# Mutating a nanobody against an ACB domain-containing protein

The target is a eukaryotic ACB domain-containing protein: MSAQSESFQKAVEDSKKLTSKPGPTELLELYALYKVGTGEDFSKATAPGMFDMKGKAKYNAWKKVAEEDKLTPEAAQAKYVELVEKLKGTYGYDANKVPETVGA

The starting nanobody, numbered sequentially rather than by an antibody scheme, is: EVQLVESGGGVVQPGGSLRLSCAASGFSISDYVLYWYRQAAGIERELIAAIDIFGVTAYVDSVKGRFTISRDNSENTMYLQMNSLRAEDTGLYYCARDSKPFYDLPENKELIWGQGTLVTVSS

Predicted starting complex, target first:
């Protein structure tokens, strides 16, 4: 439990230090695993507006992990760590990179 | 230069069909949410359909079931298939793109517009 929690925190930091940006599907998966991994309650999520397409994609990705896959926070943290390690291999990683402000 | 160019507008009888095209240049449509708007004379532009990068669509009730938005990433073109046209569908039809790519997750509602194509539904 505690080792995965430390690993999750490291993975969150590492995900901001990729040298190339992952694709939209991978970013949505990270988002969804993060929401469940941090214990956010999907039952309290606000449904996005009809034309809020980015919001719908984020909501649906979160719903899938929370309600279809039924991941516990601990399982979501483990999968987040696995995904970040794969992304580091695919997109490159620089431990000395100053984390960019969101997607810049 | 980023451009959106609509085509396919024309005059059609009630009950008829038209297919609008929105040809994009200067960017890849595969990265963006795309929209169709329309504007009747004297009225504000109305959002009528949207499609995201995964093909998920949304429609206003007045066109649902009659209009189909689609995209062809290999042709860098979005379409609006309009069936069962009515007089109230007359207007200028605009395609639009979000100002930011889909993967830029911070919300920003600015749009980039095409010039419009005229659809007239009359006897």
């Amino acid at each position: 439990m505690s080792a995965q929690s430390e690993s999750f925190q490291k993975a969150v930091e590492d995900s901001k230090k990729l040298t190339s940006k992952p694709g939209p599907t991978e970013l949505l998966e990270l988002y969804a695993l993060y929401k469940v991994g941090t214990g956010e309650d999907f039952s309290k999520a606000t449904a996005p507006g009809m034309f809020d397409m980015k919001g719908k994609a984020k909501y649906n990705a979160w719903k899938k992990v929370a309600e279809e896959d039924k991941l516990t926070p601990e399982a979501a943290q483990a999968k987040y760590v696995e995904l970040v390690e794969k992304l580091k291999g695919t997109y490159g990683y620089d431990a000395n990179k100053v984390p960019e402000t969101v997607g810049a | 230069e980023v451009q959106l160019v609509e085509s396919g507008g024309g005059v059609v009888q009630p009950g008829g069909s038209l297919r609008l095209s929105c040809a994009a240049s200067g960017f890849s449509i595969s990265d963006y949410v795309l929209y169709w708007y329309r504007q009747a004379a004297g009225i504000e532009r109305e959002l009528i359909a949207a499609i995201d990068i995964f093909g998920v669509t949304a429609y206003v009730d007045s066109v649902k079931g009659r209009f189909t938005i689609s995209r062809d990433n290999s042709e860098n073109t979005m379409y609006l298939q309009m069936n069962s046209l009515r007089a109230e569908d007359t207007g200028l039809y605009y395609c639009a793109r979000d100002s930011k790519p889909f993967y830029d997750l911070p919300e920003n509602k600015e749009l980039i517009w095409g010039q419009g194509t005229l659809v007239t539904v009359s006897s």

All structures and binding effects here, however plausible, are computed predictions and not measurements.

## Round 1: V to W at position 33

The W33 variant is expected to bind less tightly than the starting design, which remains the template. In CDR1, V33 rests against target M53, whereas with tryptophan the binder cannot be placed reliably. The indole is probably too large for the space beside the methionine.

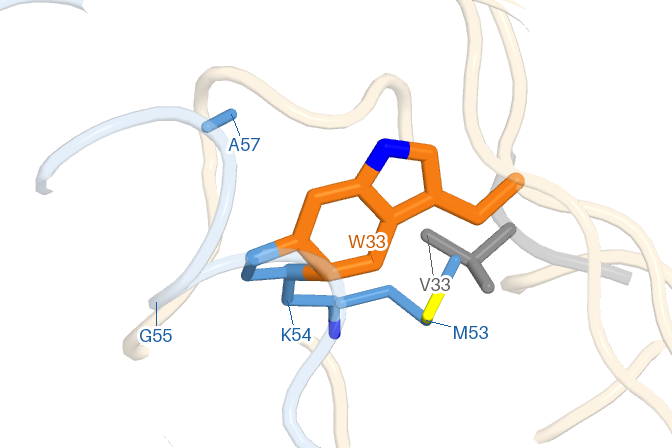
V to W at position 33, with the old side chain gray, the new one orange, and target M53, K54, G55 and A57 blue. Dashes in these pictures mark polar contacts in a single prediction; a bond that most other predictions lack is treated as absent in the text.

## Round 2: K to E at position 100

With E100 on the binder, predicted affinity roughly matches the template's. Lysine and glutamate both only graze target K54 from this CDR3 position, perhaps too lightly for a charge reversal to matter. The template keeps K100.

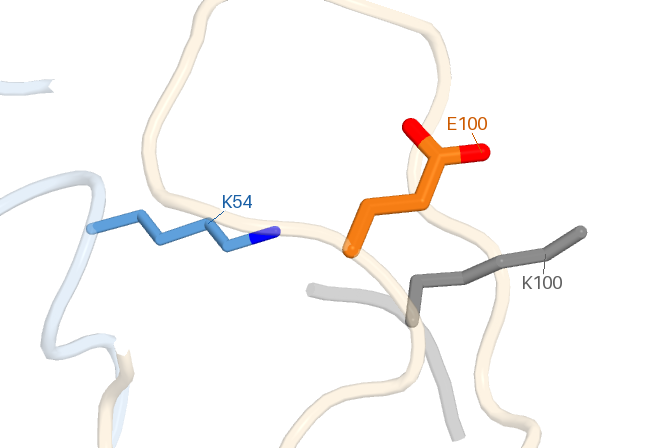
K to E at position 100, shown with target K54.

## Round 3: Y to R at position 103

This CDR3 mutation is predicted to enhance affinity. Y103 lies against target K21 and L27, while arginine lies against P24 and L27. Its flexible stem may fit this surface better than a rigid ring, although the contacts alone do not establish why. R103 enters the template.

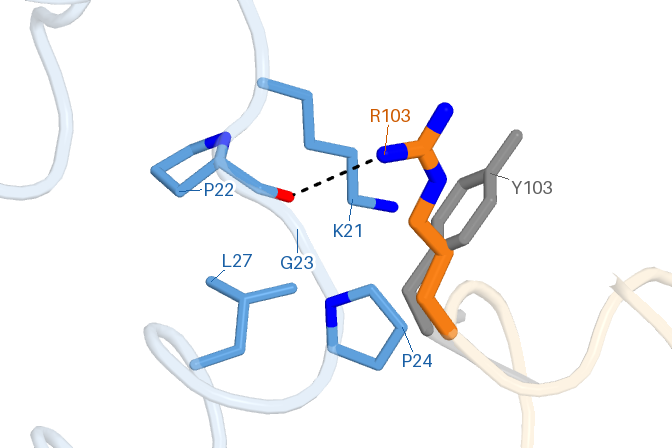
Y to R at position 103, shown with target K21, P24 and L27.

## Round 4: T to D at position 57

The D57 variant should, by prediction, bind about as well as the template. Either side chain at this CDR2 position only skims target M53 and K56, so the added carboxylate apparently finds no useful partner. T57 stays.

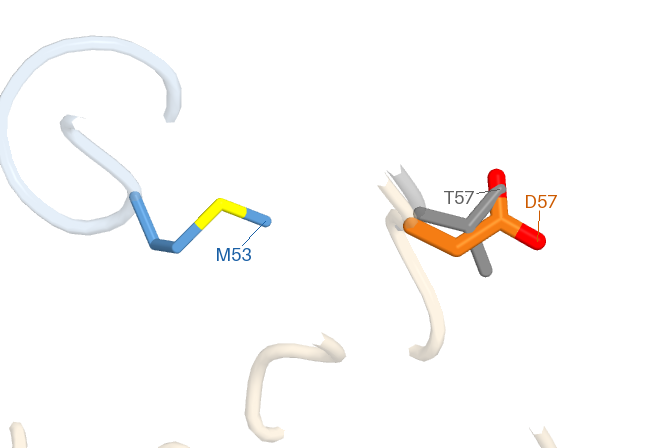
T to D at position 57, shown with target M53.

## Round 5: A to Y at position 50

With Y50 on the binder, computed affinity falls far below the template's. A50, in CDR2, nestles against target F51 and M53, and the variant has no dependable bound arrangement. A methyl group likely leaves room for these hydrophobic side chains where a phenol ring crowds them. The mutation is dropped.

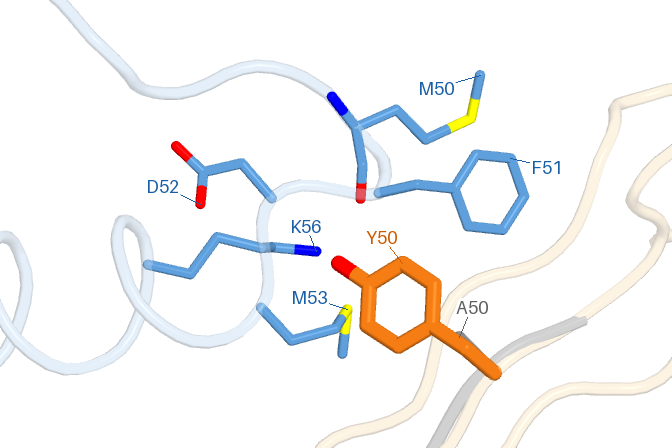
A to Y at position 50, overlaid on the earlier design's pose with target M50, F51 and M53.

## Round 6: F to E at position 54

The prediction classes this mutation as strongly affinity-reducing. The CDR2 ring of F54 leans on target L28, but glutamate leaves the binder's placement uncertain. Putting a charge against leucine would plausibly cost hydration with nothing gained in return. F54 is retained.

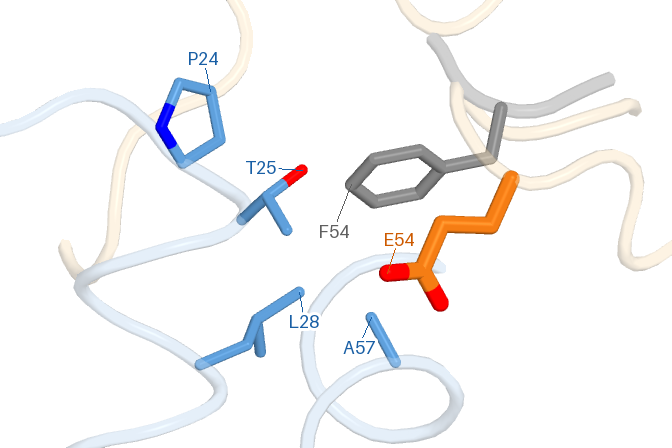
F to E at position 54, shown with target P24, T25, L28 and A57.

## Round 7: F to L at position 54

The L54 variant is expected to bind far less tightly than the template. In place of the ring's contact with target L28, no convincing complex emerges. Since leucine fails along with glutamate, hydrophobicity alone seems insufficient, and the ring's size or flat shape probably matters. F54 again stays.

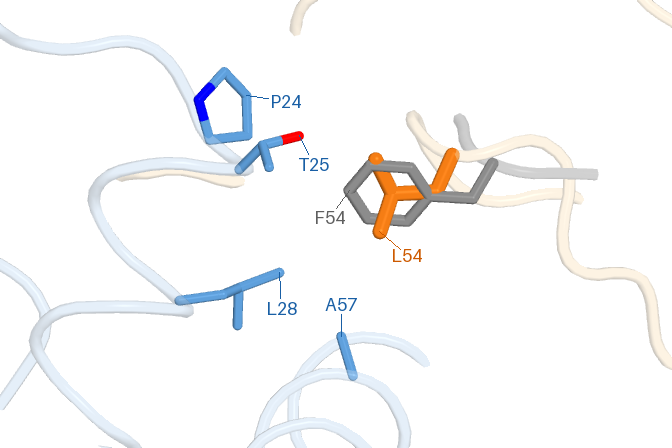
F to L at position 54, shown with target P24, T25, L28 and A57.

## Round 8: A to W at position 50

With W50 on the binder, modelled affinity drops sharply. Alanine's fit against target F51 and M53 gives way to a complex that cannot be modelled with confidence. Together with tyrosine, this suggests that the site has no room for a large ring. The template keeps A50.

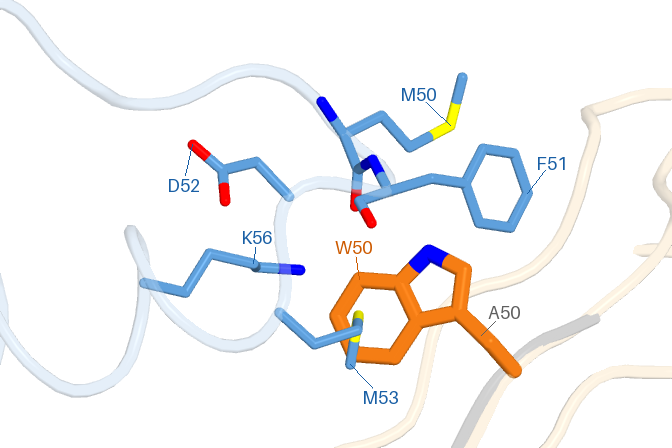
A to W at position 50, overlaid on the earlier design's pose with target M50, F51 and M53.

## Round 9: D to N at position 104

This CDR3 mutation is computed to be affinity-enhancing. D104 forms a salt bridge with target K21, whereas asparagine makes a backbone hydrogen bond to target K54. Elsewhere, binder D98 gains a salt bridge with K54, binder L105 settles onto target L27 and L28, and binder V60 loses contact with target F51.

Giving up a salt bridge can thus be favorable, possibly because the neutral amide lets the loop sit better as a whole. N104 joins R103 in the template.

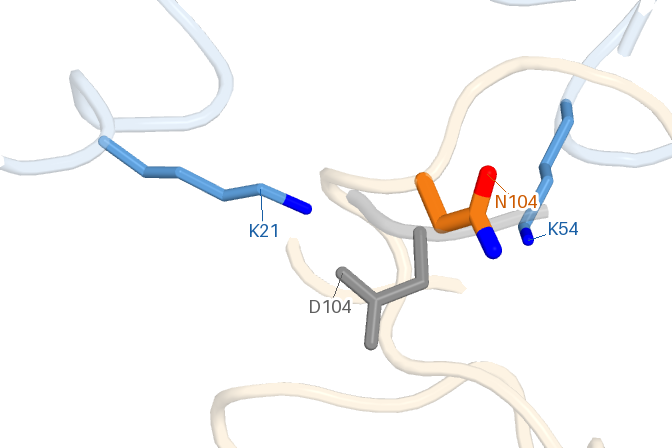
D to N at position 104, shown with target K21 and K54.

## Round 10: Y to F at position 59

The F59 variant is predicted to bind about as tightly as the template. With or without its hydroxyl, this CDR2 ring only brushes target M50 and F51, suggesting that the hydroxyl contributes little. Y59 remains.

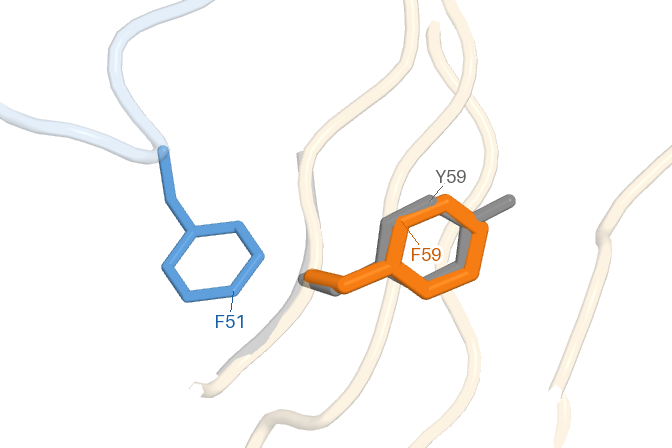
Y to F at position 59, shown with target F51.

## Round 11: F to D at position 102

With D102 on the binder, predicted affinity decreases greatly. F102 reaches from CDR3 to target P24, K54 and A57, while aspartate yields no trustworthy binding geometry. Even with a lysine nearby, a short carboxylate probably cannot replace the ring's broad nonpolar surface. The mutation is discarded.

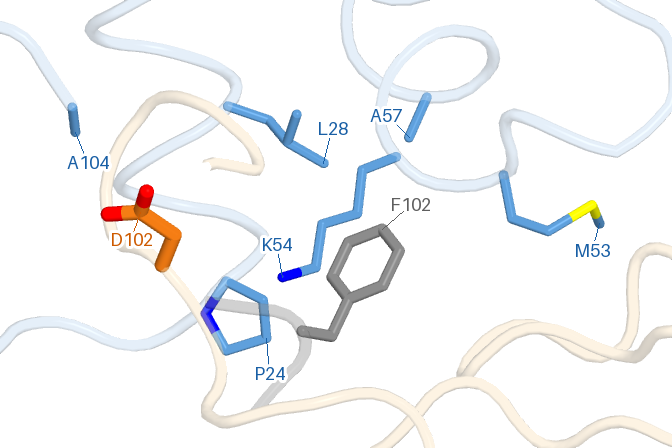
F to D at position 102, overlaid on the earlier design's pose with target P24, L28, K54 and A57.

## Round 12: P to E at position 106

The prediction marks this CDR3 mutation as affinity-enhancing. Proline sits against target A104, whereas glutamate makes a backbone hydrogen bond to target K54, and binder D98 loses its salt bridge to that lysine. Replacing proline frees the backbone and restores its amide hydrogen, which may matter more than the new charge. E106 is carried forward.

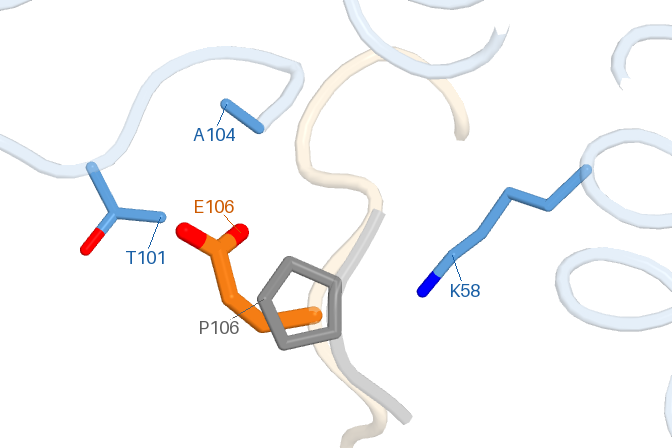
P to E at position 106, shown with target K58, T101 and A104.

## Round 13: R to M at position 103

The M103 variant is expected to bind much less tightly than the template. Methionine keeps arginine's contacts with target K21 and P24 and adds L27, while binder A58 loses touch with target M53. These changes do not readily explain so large a loss, though arginine's charged tip may matter. R103 stays.

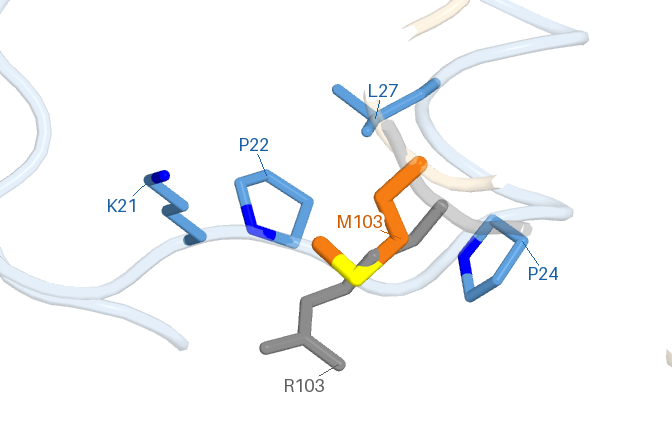
R to M at position 103, shown with target K21, P24 and L27.

## Round 14: L to V at position 105

With V105 on the binder, computed affinity falls steeply. Leucine in CDR3 spans target L27, L28 and K58, but valine scarcely reaches K58. Target P24 also gains contact with binder F54 and loses it with binder R103. Valine is probably too short to cover the target's leucines, and L105 is kept.

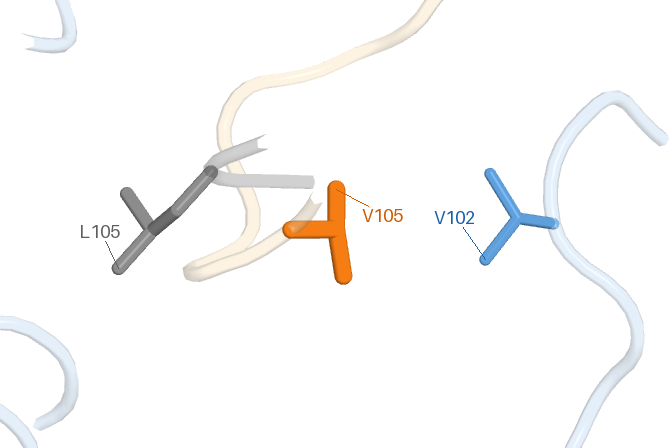
L to V at position 105, with the old binder overlaid on the new pose and target V102 drawn.

## Round 15: D to M at position 52

This mutation is predicted to be strongly affinity-reducing. Binder D52, in CDR2, lies against target M53, and replacing it leaves no well-defined complex. A hydrophobic neighbor does not always call for a hydrophobic partner: aspartate's shortness or its polarity may be needed here. The template is unchanged.

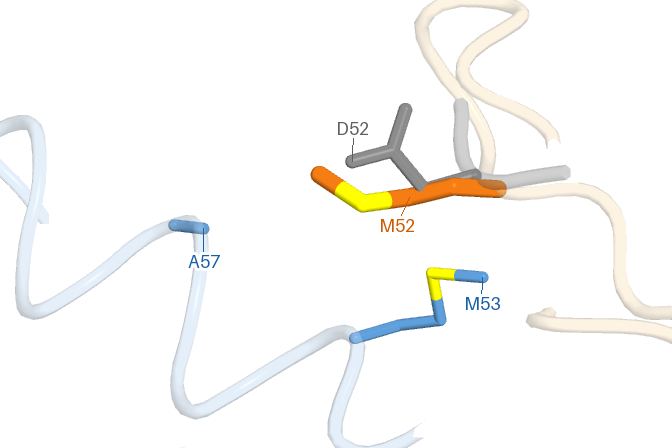
D to M at position 52, shown with target M53 and A57.

## Round 16: R to Y at position 103

The Y103 variant should, by prediction, bind far less tightly than the template. Arginine touches target K21 and P24, while the restored tyrosine touches only K21. The preference from round 3 therefore holds alongside N104 and E106. Contact with P24 cannot be the whole reason, since methionine keeps it and also fares badly. R103 is retained.

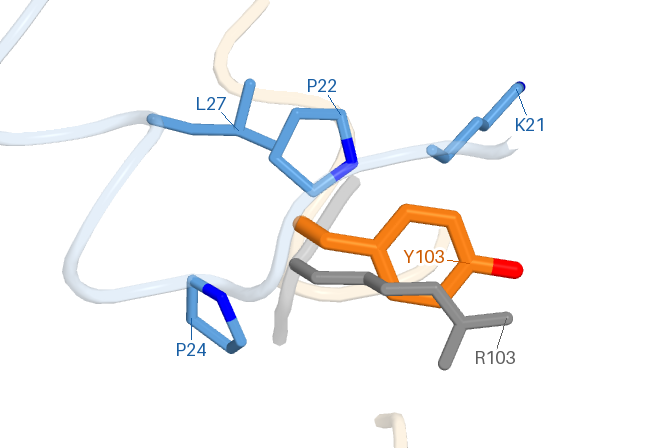
R to Y at position 103, shown with target K21, P24 and L27.

## Round 17: A to I at position 58

With I58 on the binder, modelled affinity is far below the template's. A58, in CDR2, fits against target M50, F51 and M53, while isoleucine keeps F51 and M53 but trades M50 for K56. Its branched bulk may disturb a close fit. A58 stays.

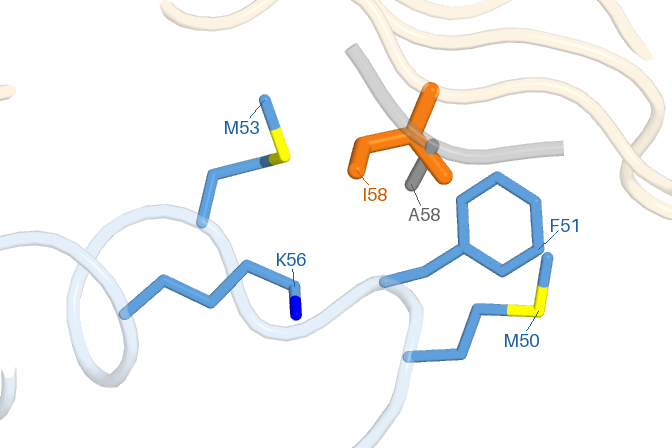
A to I at position 58, shown with target M50, F51, M53 and K56.

## The resulting design

The best design combines Y to R at position 103, D to N at position 104 and P to E at position 106. It is predicted to bind far better than the starting nanobody, with moderate confidence in the modelled interface.

Its sequence is: EVQLVESGGGVVQPGGSLRLSCAASGFSISDYVLYWYRQAAGIERELIAAIDIFGVTAYVDSVKGRFTISRDNSENTMYLQMNSLRAEDTGLYYCARDSKPFRNLEENKELIWGQGTLVTVSS

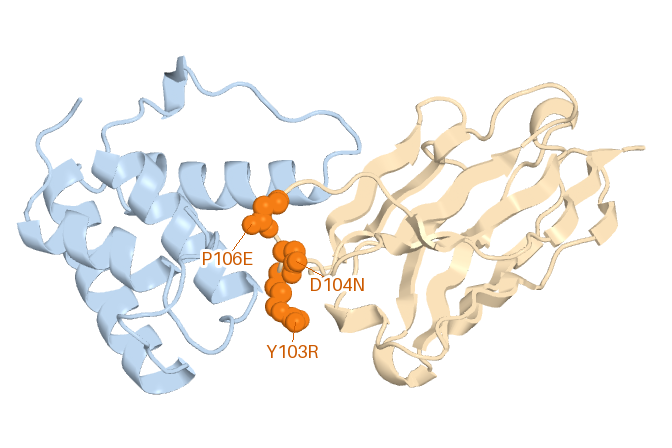
The whole final complex, with the target pale blue, the binder pale orange, and side chains that differ from the start as orange spheres.

## What this target wants from a binder

Around target M50, F51 and M53, the predictions favor compact side chains: binder V33, A50, D52 and A58. Every larger replacement tried at these positions lowers predicted affinity, even though the target patch is hydrophobic.

On the target's helical surface, the predictions favor larger nonpolar groups. Binder F54 covers target L28, F102 meets target P24, K54 and A57, and L105 spans target L27, L28 and K58. Smaller side chains are best avoided at these positions, as are acidic ones at 54 and 102.

Elsewhere in CDR3, the predictions favor arginine over tyrosine or methionine at 103, neutral asparagine over aspartate at 104, and glutamate over proline at 106. In the final model, N104 hydrogen-bonds to target K21, and binder P101, N104 and E106 make backbone hydrogen bonds to target K54. The mutations tried at the interface's edge, at binder positions 57, 59 and 100, make little predicted difference.